# Editing a minibinder against a hemerythrin domain

The target is a hemerythrin domain-containing protein from Streptomyces. Its site is a helical surface mixing nonpolar and charged side chains.

Target sequence: MGHPYRLRPFRILRSAAADRAAALREFSALLVAHSEVEEDEVHPALRRYQNVDGDDVEHGVHEHEEADEALLALLEVKDARSEEWEEKLEALVTAVNHHVDEEERPLLNDTRENVADGRRAELGKAFREARAKHLDADCGSVDHVRELVG

Starting minibinder, 66 residues: EEEEEEEEIEELLENFDKYDPLEKIFVLFSIFVKITVFFLKGKMSPRMKKIEARFRKKEKEFLSSQ

In silico complex, binder last:
């Protein structure tokens, strides 16, 4: 088989740092999109119900601000192999895990208990559509996250 | 612990089809966050890689079904 090299792909070997930077970009985009749409779509829907604790909604907004601050701090670290990057990552992980475990679940429980099945389906559709728009707009970019933090 | 978190994610994935559309979004978000943390910390075991594959399949099916 005298086949010359038909295709000699040039592959850039992915380092651990490049893999982490790409994962952080995906994480940032979804984190920002989820939080923005939650505030735009879910919070207003819940405020219509008298038995929903307004402090839960307000606390969730505060937790988004803390997560955004930790996210920006990490995004601004230039070297993904540095100790600073690891320290900022731990801060972000702490903020996001706290938000998921302590804020998202009560909010979801409120929607389950107060919002009728058909309305929850409509919210789900509205959420996905709004999230897709944010993702298409590159909402997790450093520049955008910097604007969110102010 | 890491094993408990892996088991939690697996349970969420096993029960995924029972959640309503809004619940599915929040569950997918929670799973994505946890998987990404494992990845960024360099803790993607063979078990977590299987979990990620299941997650990506469920996510694709959910988004394409709507």

All structures and outcomes here are computed, with binding predicted from modeled interfaces rather than measured. Each mutant is compared with the template, the best design so far.

## L22W/E23V

What does L22W/E23V do in the binder's second helix? Predicted binding is about unchanged, so the template stays. Trp22 keeps leucine's contacts and adds target Val42, Leu108 and Arg120, while Val23 gives up glutamate's salt bridge to target Arg112. The effects may cancel.

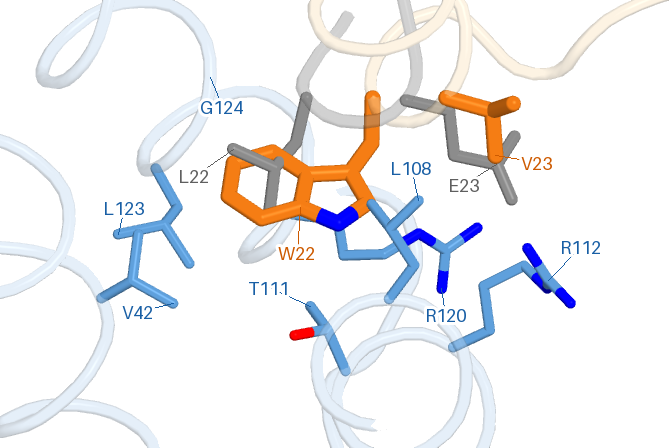
L22W/E23V near target Val42, Leu108 and Arg112, with old side chains gray, new ones orange and target residues blue. Dashes in these pictures mark polar contacts in a single prediction; the description keeps to bonds found in a majority of the models.

## I25V/F39H

How does I25V/F39H fare? It performs about like the template in silico and is set aside. The shorter Val25 keeps target Phe127 but loses Gly124 and Arg128; His39 keeps target Ala23 but loses Asp19. Those lost contacts appear to matter little.

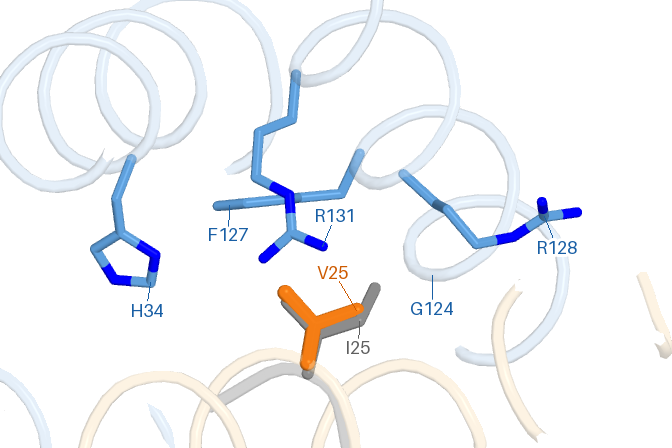
I25V with target Gly124, Phe127 and Arg128.

## Q66N

Does Q66N, at the binder's tail, matter? It is expected to make little difference and is not kept. Gln66 rests against target Arg128, which the shorter asparagine only grazes.

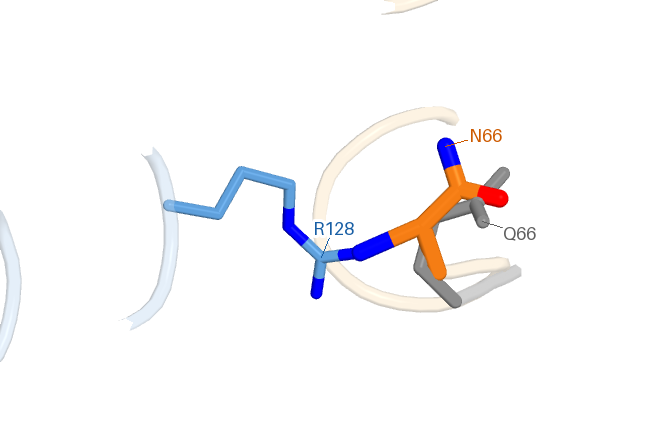
Q66N beside target Arg128.

## L22F

What about L22F alone? It is predicted to strengthen binding and becomes the template. Phe22 retains target Thr111 and Leu123, loses Gly124, and adds Val42, Leu108 and Arg120. The ring probably fills this largely nonpolar pocket better than leucine. Tryptophan reaches these residues too, but its pairing with E23V prevents a clean comparison.

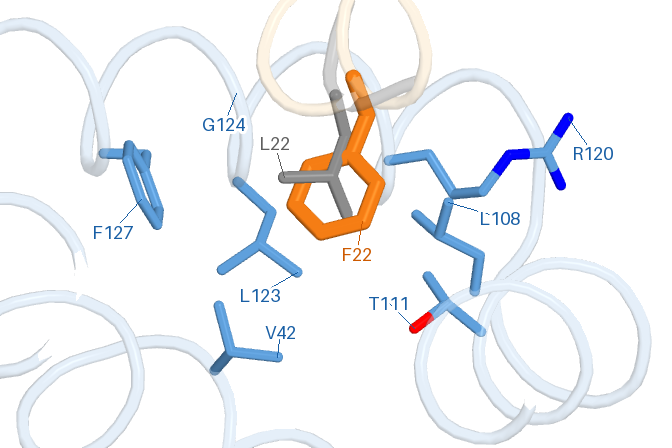
L22F among target Val42, Leu108, Thr111, Arg120 and Leu123.

## I25W/F26Y

What follows from I25W/F26Y? The pair is predicted to stabilize the complex and is carried forward. Trp25 keeps isoleucine's packing, reaches target Arg131 and hydrogen-bonds to the target's Gly124 backbone. Tyr26 keeps phenylalanine's contacts, adds target Leu107 and hydrogen-bonds to target Glu38. Both combine aromatic packing with a hydrogen-bond donor, and either could be responsible.

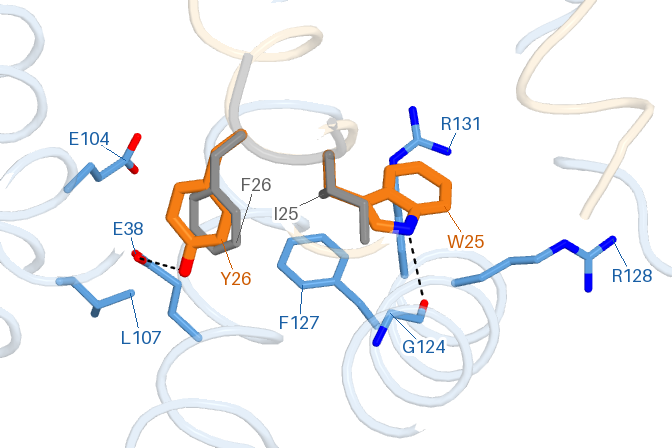
I25W/F26Y with target Glu38, Leu107, Gly124 and Arg131.

## W25E/Q66R

How does W25E/Q66R compare? It underperforms in silico and is dropped. Glu25 forms salt bridges with target Arg128 and Arg131 but loses tryptophan's hydrogen bond and much of its packing. Arg66 loses glutamine's backbone hydrogen bond to target Arg128. Exposed charge pairs may be poor compensation for a packed ring.

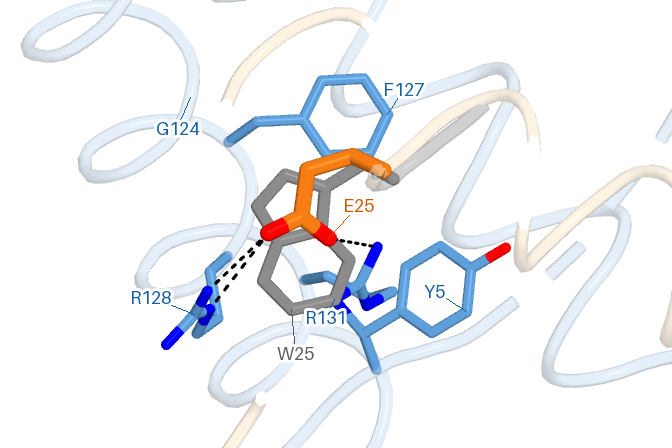
W25E near target Phe127, Arg128 and Arg131.

## V37T/S45T

What does V37T/S45T bring? The result is a predicted loss, so the template stands. Thr37 keeps valine's contact with target Val93 and adds a hydrogen bond to Asn97; binder position 45 has no lasting contact either way. The binder also shifts, and its Trp25 loses the bond to target Gly124, making the cause hard to isolate.

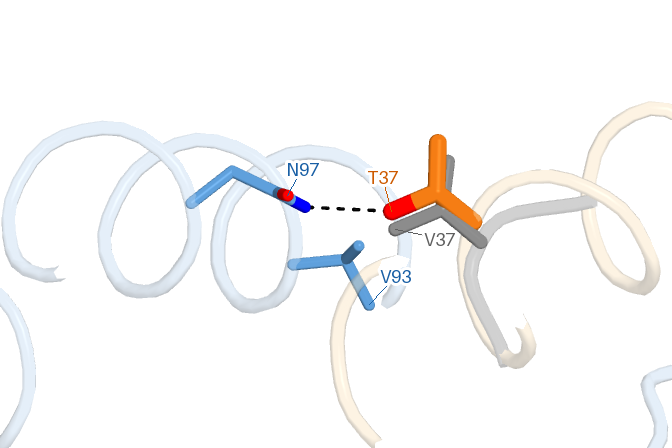
V37T near target Val93 and Asn97, with the old binder laid onto the new pose.

## F39R/F55Y

Where does F39R/F55Y lead? This mutant outperforms in silico and becomes the template. Phe39 lies against target Leu13, Arg14, Ser15, Asp19 and Ala23; Arg39 keeps only Ala23 of these and forms a salt bridge with target Glu26. Binder Leu40 gains target Ala23, Leu24 and Phe27. Charge pairing or that repacking may help, though Tyr55 cannot be excluded despite making no consistent target contact.

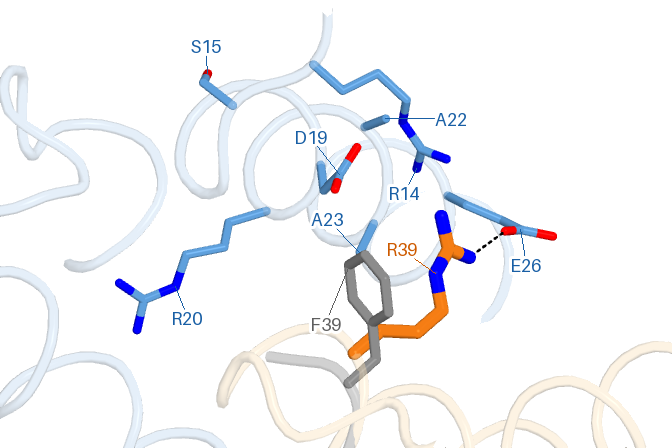
F39R with target Asp19, Ala23 and Glu26.

## S30A/K41S

Does S30A/K41S shift the balance? Predicted binding holds roughly level, and the edits are not kept. Ala30, like serine, only brushes target Val100. Ser41 loses lysine's salt bridge to target Glu90, and binder Arg39 loses its bridge to target Glu26, suggesting that neither is essential.

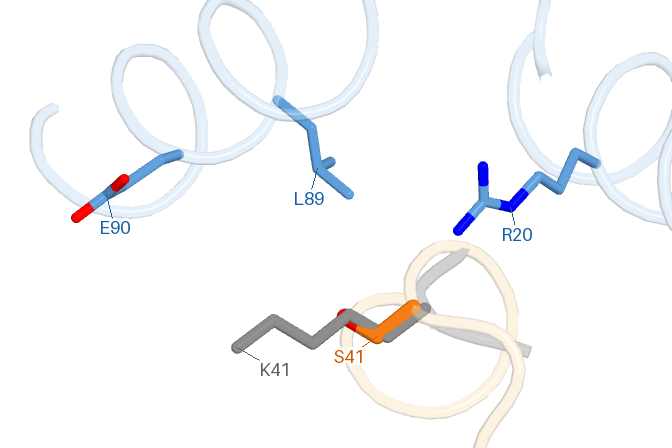
K41S near target Arg20, Leu89 and Glu90.

## V33A/R56P

What happens with V33A/R56P? It is predicted to weaken binding and is discarded. Valine packs against target Phe27 and Val96, which Ala33 scarcely reaches. Pro56 removes arginine's salt bridge to target Glu26 and may disturb the binder's third helix, since proline lacks a backbone NH. Either edit could explain the loss.

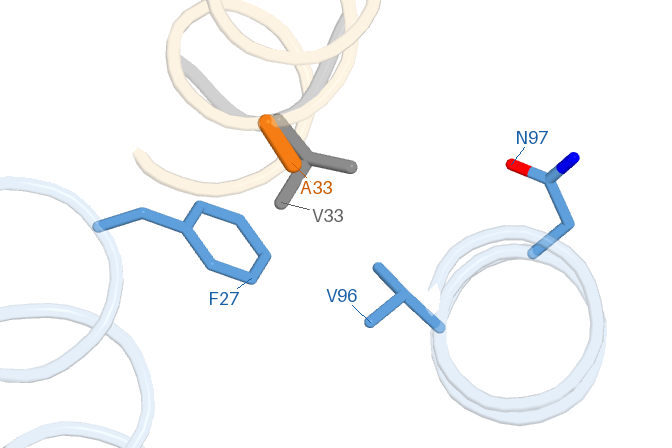
V33A beside target Phe27 and Val96.

## Y26L/F29M

How does the site take Y26L/F29M? The pair is expected to hurt, leaving the template in place. Leu26 retains only target Leu108, losing His34, Glu38, Glu104 and Phe127 along with tyrosine's hydrogen bond. Met29 keeps target Leu31 and His34 but trades Val100 for Leu30. The emptier space around binder position 26 is a plausible cause.

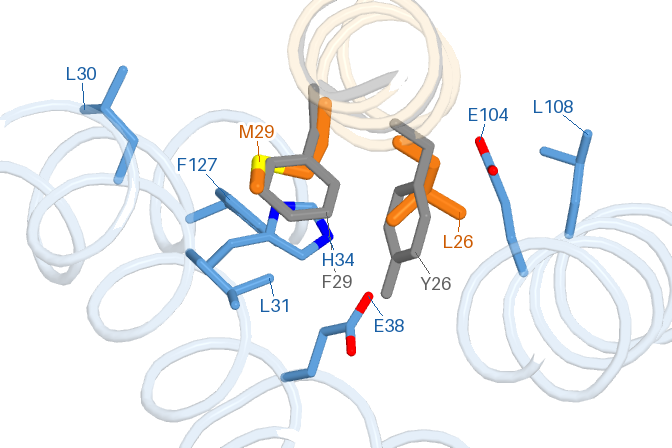
Y26L/F29M with target Leu30, Leu31, His34, Glu38 and Leu108.

## F62L

Does F62L register? It is about neutral in silico and is not adopted. Both side chains in the binder's third helix only skim target Arg128, so there is little to gain or lose.

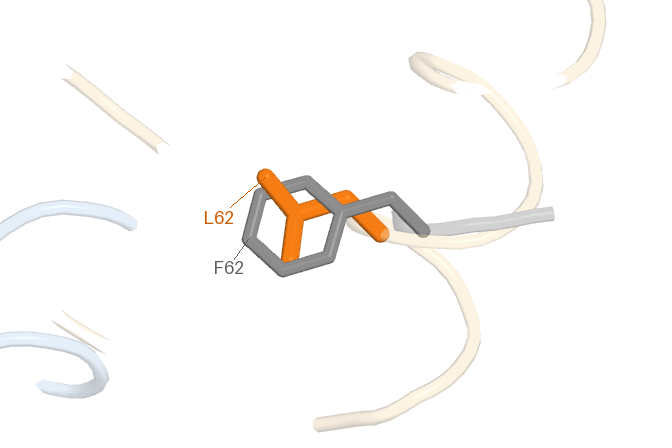
F62L, with no target residue close enough to be drawn.

## W25E/R39L

What is the effect of W25E/R39L? It is predicted to destabilize the complex greatly and is rejected. Glu25 pairs with target Arg131 but loses tryptophan's packing and hydrogen bond at Gly124. Leu39 keeps target Ala23 but cannot bridge to Glu26. Both Glu25 mutants underperform, which points to the missing tryptophan, although each carries another edit.

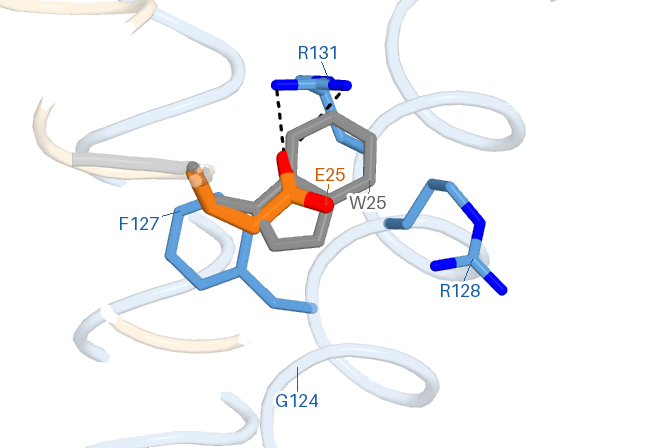
W25E with target Gly124, Phe127, Arg128 and Arg131.

## S30T

What does S30T change? Predicted binding hardly moves, and the template stays. Threonine's extra methyl group rests on target Val100, which serine only brushes, but the contact brings no evident benefit.

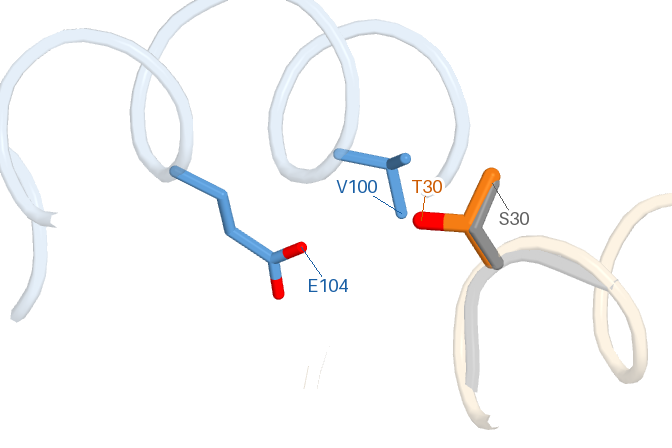
S30T near target Val100 and Glu104.

## F29V/E59R

How does F29V/E59R turn out? It is a predicted loss and is left behind. Val29 keeps target His34 but loses phenylalanine's contacts with Leu31 and Val100. Binder position 59 exchanges a faint contact with target Arg131 for a salt bridge to target Glu26, apparently too little to offset the lost packing.

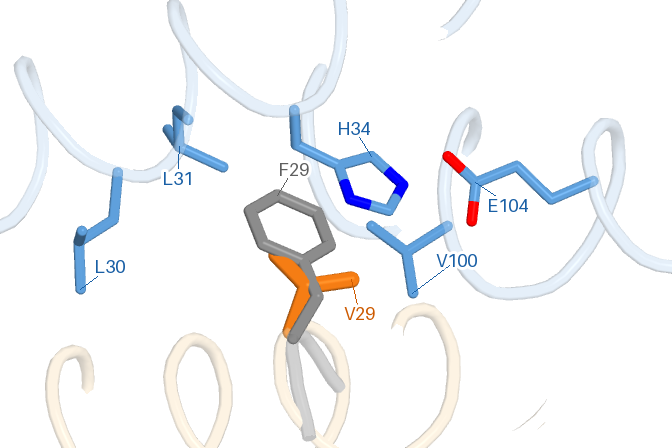
F29V with target Leu31, His34 and Val100.

## Y26W/F32W

What comes of Y26W/F32W? It is predicted to weaken binding sharply and is not kept. Trp26 gains target Val42 but loses Phe127 and tyrosine's hydrogen bond to Glu38. Trp32 meets the same target residues as phenylalanine: Glu26, Phe27 and Leu30. Binder Trp25 also loses its packing on target Gly124. The larger rings may crowd the interface, though the contacts do not fully explain so large a loss.

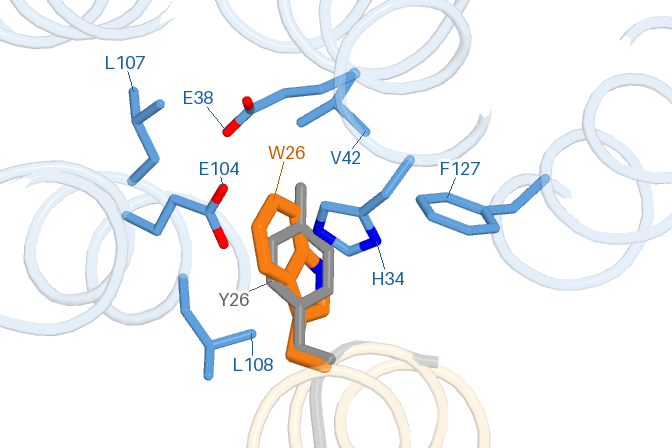
Y26W among target His34, Glu38, Val42 and Phe127.

## The resulting design

The best design carries L22F/I25W/F26Y/F39R/F55Y. It far outperforms the start in silico, with a confidently predicted interface.

Final sequence: EEEEEEEEIEELLENFDKYDPFEKWYVLFSIFVKITVFRLKGKMSPRMKKIEARYRKKEKEFLSSQ

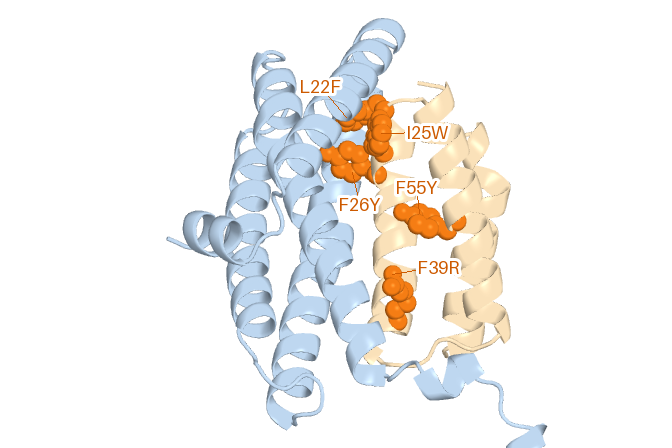
The final complex, with the target pale blue, the binder pale orange and side chains that differ from the start as orange spheres.

## What this target wants

The predictions favor aromatic side chains along the binder's second helix: Phe22 between target Val42, Leu108 and Leu123; Trp25 over target Gly124 and Phe127; Tyr26 bonded to target Glu38; and Phe29 against target Leu31 and Val100. Only Phe22's benefit is isolated by a single edit.

Further along, the favored design keeps nonpolar binder residues Phe32, Val33 and Leu40 around target Phe27, and Val37 on target Val93. Binder Arg39 and Arg56 face target Glu26, though the Arg39 bridge seems dispensable. Binder positions 30, 41, 62 and 66 tolerate modest edits.

With the caveat that these come from paired edits, the predictions disfavor glutamate at binder position 25, smaller side chains at 26, 29 or 33, tryptophans at 26 and 32 together, threonines at 37 and 45, and proline at 56. They favor well-fitted packing over new salt bridges gained at its expense.